A nanobody against antibiotic biosynthesis monooxygenase

The nanobody covered a mostly helical surface on an antibiotic biosynthesis monooxygenase from Pseudomonadota. The patch was largely nonpolar, made of alanine, leucine and methionine side chains, with glutamates and a strand-borne arginine along one edge.

Target sequence: MGALASMGATPRSATGWGKTMIVVQGWVHVHEGDREKLREAARVLVEETRKERGNLAYAFAEDFNDPGLFHIVERWADEEAVAAHMLSPAIAAFLPQLSALREVRLRIARYDTPEERVLMEL

Starting nanobody: DVQLQESGGGSVQAGGSLTLSCTASGLVGGLFAMGWYRQAPGKERELIATIFGDGYKFYKDSVQGRFIITRDNTGDNTKSTVTLQMNRLKPEDTAVYYCNTQTGSEATFTWGQGTRVTVSS

Folding the sequences together gives this model.
């Protein structure tokens, strides 16, 4: 037998399911000659954002196959954290630096997901 | 530079309603978040409502169901007005209310004077 019966999972309910994590994903594309400027502005944004209440992950990542394309990945503990971040000093400092770059395109989207399913871990 | 002007505050008895308005001018096109904060005496400023670029709305639990944030842009897209309809007001809602916007200039991080709301019991 197994010891352990110890496996009580808390059932979901309409009002009381546990913490919902929010995933935000997007990209920004700039002229490839401005990559270094974007890297530095993004480095500061990432550093400051990781200090914010409710940030679980925040990163810009360069696309290996498209110079000037940066992917953005974020995880947030709750909706209040996301809402505060969108109005934060870090975002306010970042956006003018981004808008000064050439050929800027940007898309950021939120994805609501009820659970994380880990597919591989080492 | 983006300029923010809050208005609509005043005194009201508990259970009453007020509508706050914030006009943001100097905007550059695009989809941006705008929001309302409040600061009660002796307390830190807190975010209470946000309207995102796509129109999705966030409310802090203490105002959910009582406050309604909406946004309207002028026809030339250089101005946006965000409105906070406050219903069933409580004495705990007494605060100075401030608006803010995602669009980055250093001016958007200089808080305005705000608009004072006083709710009497």
């Amino acid at each position: 037998m197994g010891a352990l019966a110890s496996m009580g999972a808390t059932p979901r309910s309409a009002t009381g399911w546990g913490k919902t994590m929010i995933v935000v994903q997007g990209w920004v594309h700039v002229h490839e000659g401005d990559r270094e400027k974007l890297r530095e502005a993004a480095r500061v944004l990432v550093e400051e954002t990781r200090k914010e209440r409710g940030n679980l992950a925040y990163a810009f990542a360069e696309d290996f196959n498209d110079p000037g394309l940066f992917h953005i990945v974020e995880r947030w503990a709750d909706e209040e954290a996301v809402a505060a971040h969108m109005l934060s000093p870090a975002i306010a400092a970042f956006l003018p630096q981004l808008s000064a770059l050439r050929e800027v395109r940007l898309r950021i989207a939120r994805y609501d997901t009820p659970e994380e399913r880990v597919l591989m871990e080492l | 530079d983006v300029q923010l002007q809050e208005s609509g505050g005043g005194s009201v008895q508990a259970g009453g309603s007020l509508t706050l308005s914030c006009t943001a001018s100097g905007l550059v096109g695009g989809l941006f978040a705008m929001g309302w904060y409040r600061q009660a005496p002796g307390k830190e400023r807190e975010l209470i409502a946000t309207i995102f670029g796509d129109g999705y709305k966030f409310y802090k639990d203490s105002v959910q169901g009582r406050f309604i944030i909406t946004r309207d842009n002028t026809g030339d897209n250089t101005k946006s007005t965000v409105t906070l309809q406050m219903n069933r007001l409580k004495p705990e809602d007494t605060a100075v209310y401030y608006c803010n916007t995602q669009t980055g200039s250093e001016a958007t991080f200089t808080w305005g004077q705000g608009t004072r709301v006083t709710v009497s019991s």

In the starting model, binder residues Y37, L47, T50 and F52 lay over the target stretch from V82 to L87. Binder Y56, F58 and K60 met the charged edge at target E79, E80 and R110, while CDR3 reached target M86, S88, P89 and A92. Numbering is sequential along each chain and follows no antibody scheme. All structures and outcomes here are computed predictions, untested by experiment. Each design was made from the best one so far, called the template.

1. The A33→D + T50→Y + Y56→F + K57→N variant was predicted to engage the target far less strongly than the template did. No reliable pose emerged. The substitutions put a charge in CDR1 near target M86 and L87, added CDR2 bulk over target A83, and removed the hydroxyl from a tyrosine that had hydrogen-bonded to target E79. Any of these could have contributed.

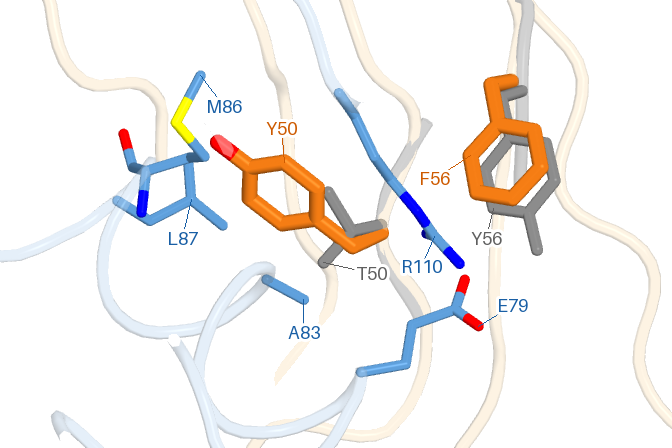
Y56→F and T50→Y laid onto the template's pose near target E79, A83 and R110, with old side chains gray, new ones orange and target residues blue. In every panel, a dashed line is a polar contact in that particular model; the description keeps to bonds found in a majority of the models.

2. Carrying F52→Y + Y56→S + F58→R + Q102→Y, the nanobody was expected to be a far weaker binder than the template. It could not be placed with confidence. The CDR2 aromatics had covered target E79, E80, V82, A83, M86 and R110, and Q102 in CDR3 had rested on target M86. Losing the rings at 56 and 58 may have stripped useful packing, but no substitution was isolated.

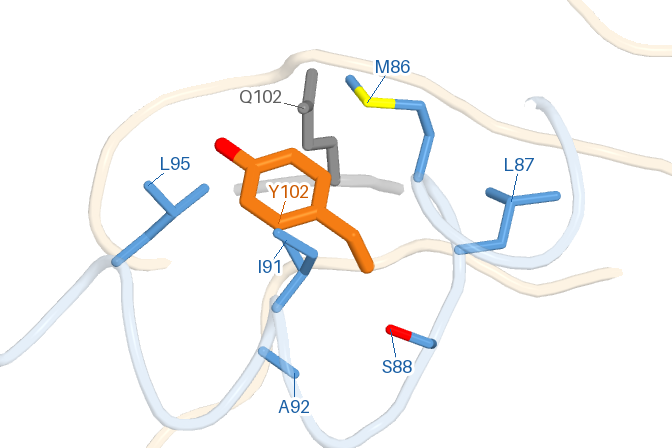
Q102→Y beside target M86, L87, S88 and A92.

3. When M34→E + F52→S + A107→G + F109→P was introduced, predicted binding improved, and this design became the template. Binder F52 had packed against target V82, A83 and M86, whereas serine only brushed M86. Proline gave up the old ring's contacts with target S88, P89 and A92, while E34 and G107 merely grazed the surface. Binder Q102 left target M86, and F32 in CDR1 settled onto target M86, I91 and L95. That new aromatic packing may have outweighed the losses, though I could not credit any single substitution.

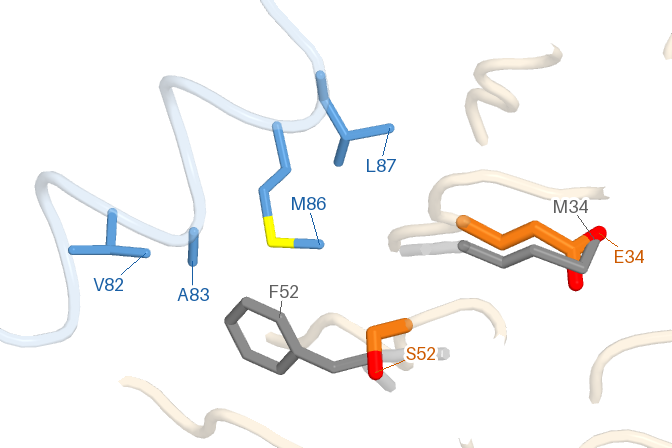
F52→S and M34→E with target V82, A83, M86 and L87.

4. For the A33→L + Y56→L + F58→M + G104→L variant, the computed strength of binding shrank sharply. The model found no dependable pose. Leucine could not reproduce the side-chain hydrogen bonding of binder Y56, which had engaged target E79 and R110, and may have been too large where A33 sat against target M86 and L87. The individual effects remained unresolved.

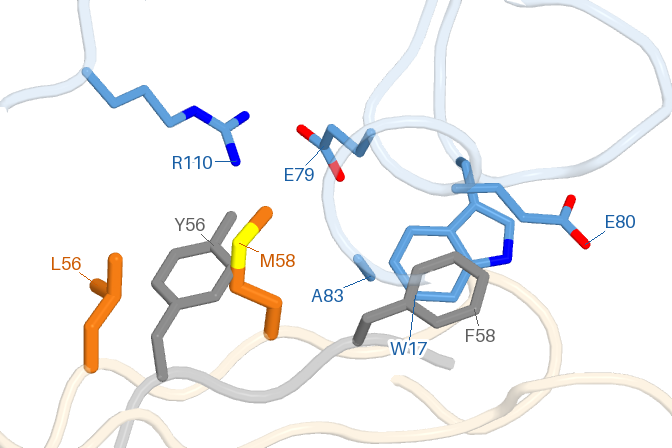
F58→M and Y56→L near target E79, E80, A83 and R110.

5. In the presence of T50→I, modelled binding appeared diminished. This CDR2 threonine had rested on target A83, and isoleucine extended the contact to M86 and L87. Wider nonpolar contact did not explain a loss, although the larger side chain may have crowded the helix.

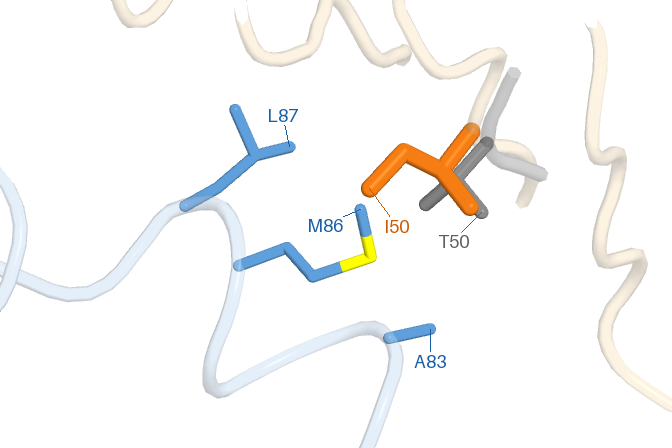
T50→I against target A83, M86 and L87.

6. The Q102→V variant was predicted to engage the target more strongly than the template did, and it was carried forward. The CDR3 glutamine had lain against target L87, I91 and A92 and hydrogen-bonded to the S88 backbone. Valine kept only L87 and A92, while binder T50 gained packing against L87. A compact hydrophobic group probably suited this spot better than an amide, which is costly to remove from water.

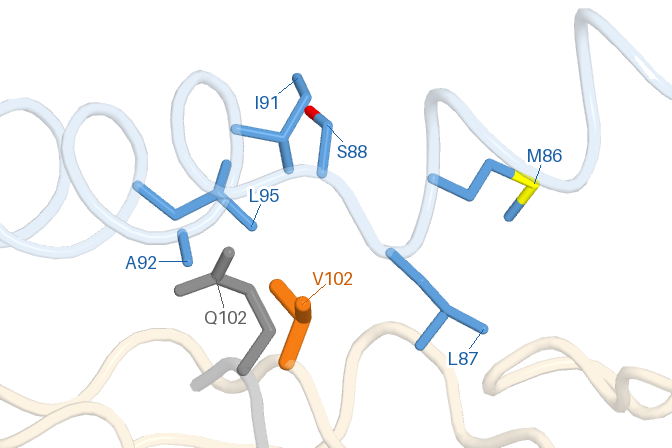
Q102→V among target L87, S88, I91 and A92.

7. With F32→E, the nanobody was expected to be a weaker binder than the template. The CDR1 ring had spanned target M86, I91 and L95, but glutamate held only L95. A new hydrogen bond from the binder's G104 backbone to target S99 apparently could not compensate for placing a carboxylate by this greasy patch.

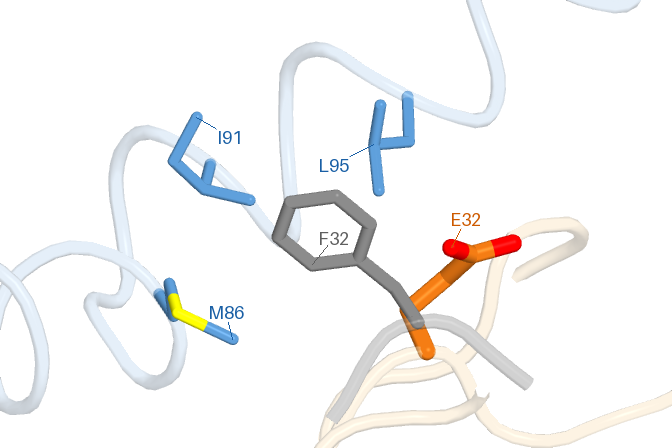
F32→E facing target M86, I91 and L95.

8. When G104→I was introduced, computed binding improved, giving a new template. Like glycine, isoleucine at this CDR3 position only skimmed target L95, P96 and S99, so the contacts offered no explanation. One possibility is that a β-branched residue restricted the loop and lowered the cost of ordering it.

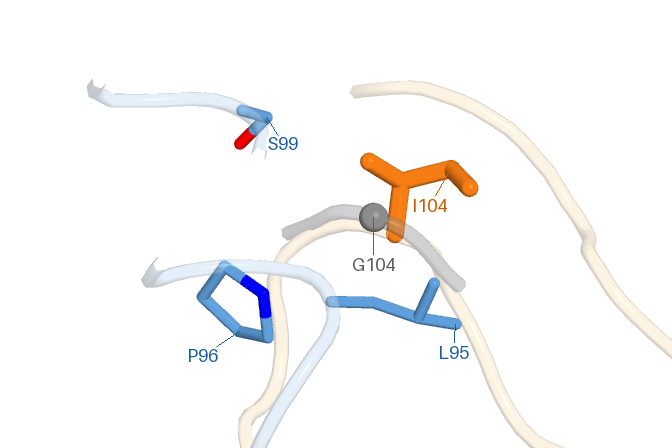
G104→I near target L95, P96 and S99.

9. For F32→K + T50→I + T103→M + P109→G, the predicted strength of binding fell steeply. Lysine retained target L95 but lost M86 and I91. Binder P109 had by now come to rest on target P89 and A92, and glycine abandoned both. Contacts at 50 and 103 were unchanged. Elsewhere, binder Y56 shifted from target E79 to M86, and binder I104 and T108 picked up target S99 and A92, respectively. Lost packing at 32 and 109 was a plausible cause, though not an isolated one.

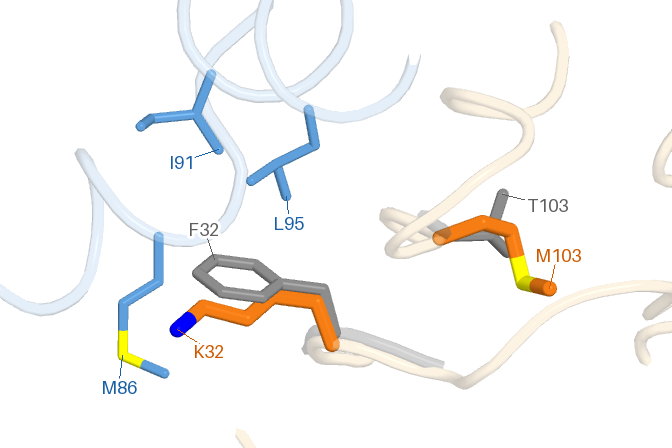
F32→K and T103→M with target M86, I91 and L95.

10. With S105→T present, modelled binding appeared essentially unaffected, and the template was kept. Either side chain made only glancing contact with target P96, so the extra methyl on CDR3 probably had little to bury against. Binder Y56 lost its packing against target E79 at no evident cost.

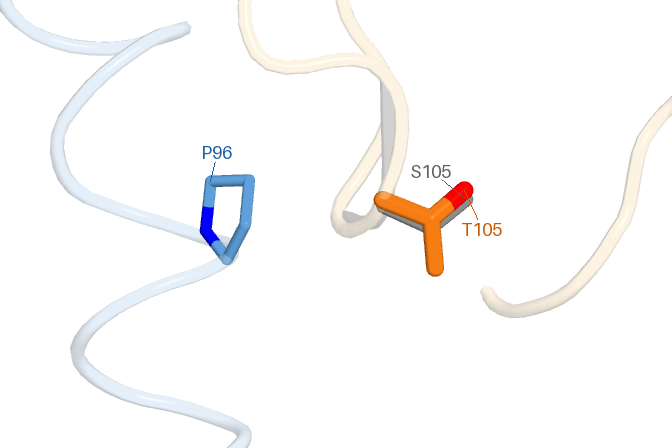
S105→T beside target P96.

11. The F32→M variant engaged the target less strongly in the prediction than the template did. Methionine reached the same target residues as phenylalanine, namely M86, I91 and L95, so no missing partner explained the drop. I inferred that hydrophobicity alone was insufficient, and that a flat, rigid ring fitted better than a flexible chain.

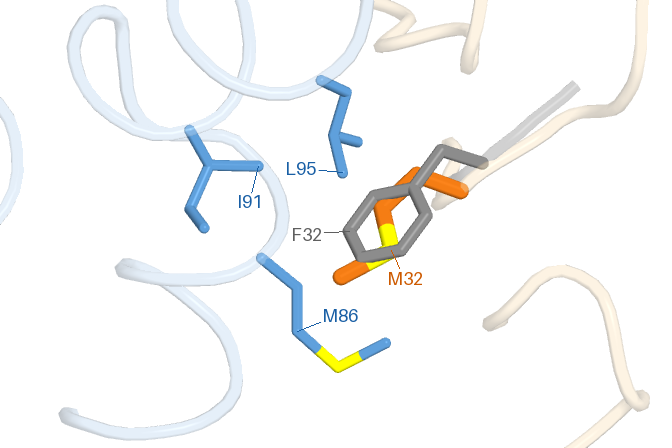
F32→M against target M86, I91 and L95.

12. Carrying F32→W + E34→L + G35→H + T103→A, the nanobody was predicted to be a much weaker binder than the template. Its placement became uncertain. Tryptophan might have overfilled the site at target M86, I91 and L95, or histidine might have lacked room where binder G35 approached target L87. The combined change could not settle whether tryptophan alone was tolerated.

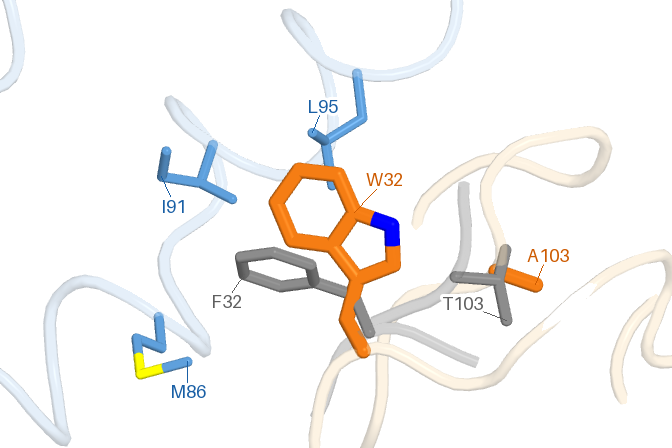
F32→W and T103→A laid onto the template's pose near target M86, I91 and L95.

13. When N100→Y was introduced, predicted binding declined. At the base of CDR3, asparagine had scarcely reached target L87, whereas tyrosine packed against it and hydrogen-bonded to its backbone. However, binder A33 lost target M86 and L87, and binder Y56 lost its packing against target E79. The bulky ring seemed to have gained its contacts by displacing others.

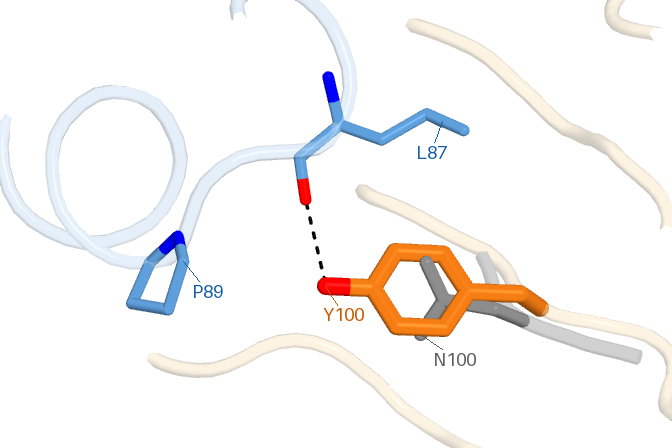
N100→Y next to target L87 and P89.

14. For the I104→V variant, the computed strength of binding persisted at about the same level, and isoleucine stayed in the template. Valine made similarly light contact with target L95, P96 and S99. Both residues are β-branched, which fitted the idea that this position acted through loop shape.

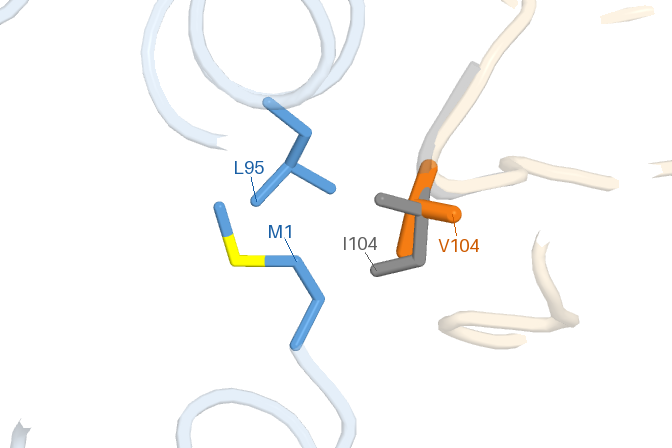
I104→V near target M1 and L95, with the template laid onto the new pose.

15. In the presence of V102→R, modelled binding appeared greatly diminished. Arginine kept the packing against target L87 and A92 and added hydrogen bonds to the L87 and S88 backbone, but binder P109 came away from target P89 and A92. A long, charged side chain was probably costly to bury here and may have pushed CDR3 aside. As with glutamine, hydrogen bonding did not make it a match for valine.

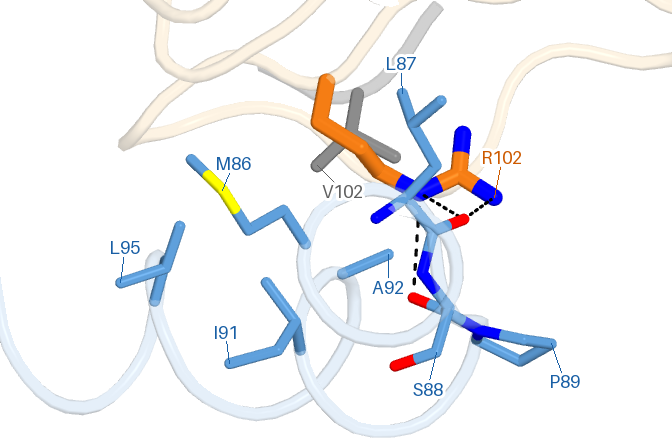
V102→R among target L87, S88, P89 and A92.

16. The K57→N variant was predicted to engage the target about as strongly as the template did, and it was not retained. Neither residue at this CDR2 position made lasting contact. Binder T50 lost target L87, and binder Y56 lost both its hydrogen bond and its packing with target E79, suggesting that those interactions were dispensable.

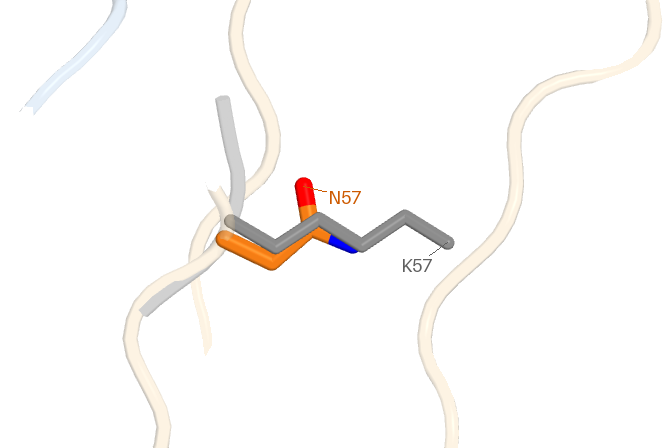
K57→N with the template laid onto the new pose and no target residue close enough to draw.

17. With F58→M, the nanobody was expected to be a weaker binder than the template. The CDR2 ring had covered target E79, E80 and A83, and methionine traded E80 for V82. Binder L47 replaced Y37 against target L87, while binder Y56 let go of target E79 and packed against R110. The ring may have helped seat this whole face of the nanobody.

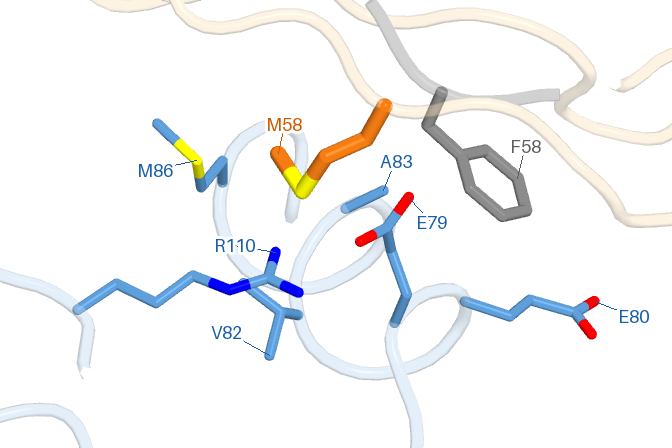
F58→M beside target E79, E80, V82 and A83.

The best overall was design 8, which carried M34→E + F52→S + Q102→V + G104→I + A107→G + F109→P. It was predicted to bind far better than the starting nanobody, and its interface was modelled with confidence.

Final nanobody: DVQLQESGGGSVQAGGSLTLSCTASGLVGGLFAEGWYRQAPGKERELIATISGDGYKFYKDSVQGRFIITRDNTGDNTKSTVTLQMNRLKPEDTAVYYCNTVTISEGTPTWGQGTRVTVSS

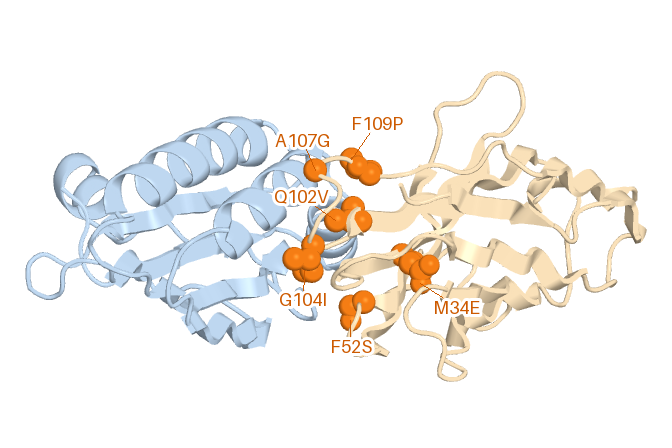
The whole final complex, with the target pale blue, the binder pale orange and side chains that differ from the start shown as orange spheres.

The predictions favored well-fitted nonpolar packing along the target's helical face. Binder position 32 did best with phenylalanine over target M86, I91 and L95, and position 58 with phenylalanine over target E79, E80 and A83. Methionine fell short at both. Position 102 favored compact valine against target L87 and A92, and position 104 favored isoleucine or valine over glycine.

Around these, the preferred design kept small A33 and T50 against the target helix, framework Y37 and L47 alongside them, and P109 on target P89 and A92. At the charged edge, binder K60 formed a salt bridge with target E80, and binder Y56 hydrogen-bonded to target E79 and R110. Of these supporting positions, only 50 was varied alone, so the needs of the others were less certain.

The models argued against charge at binder positions 32 and 102 and against extra bulk at 50 and 100. They also disfavored new hydrogen bonds that came at the expense of existing hydrophobic packing.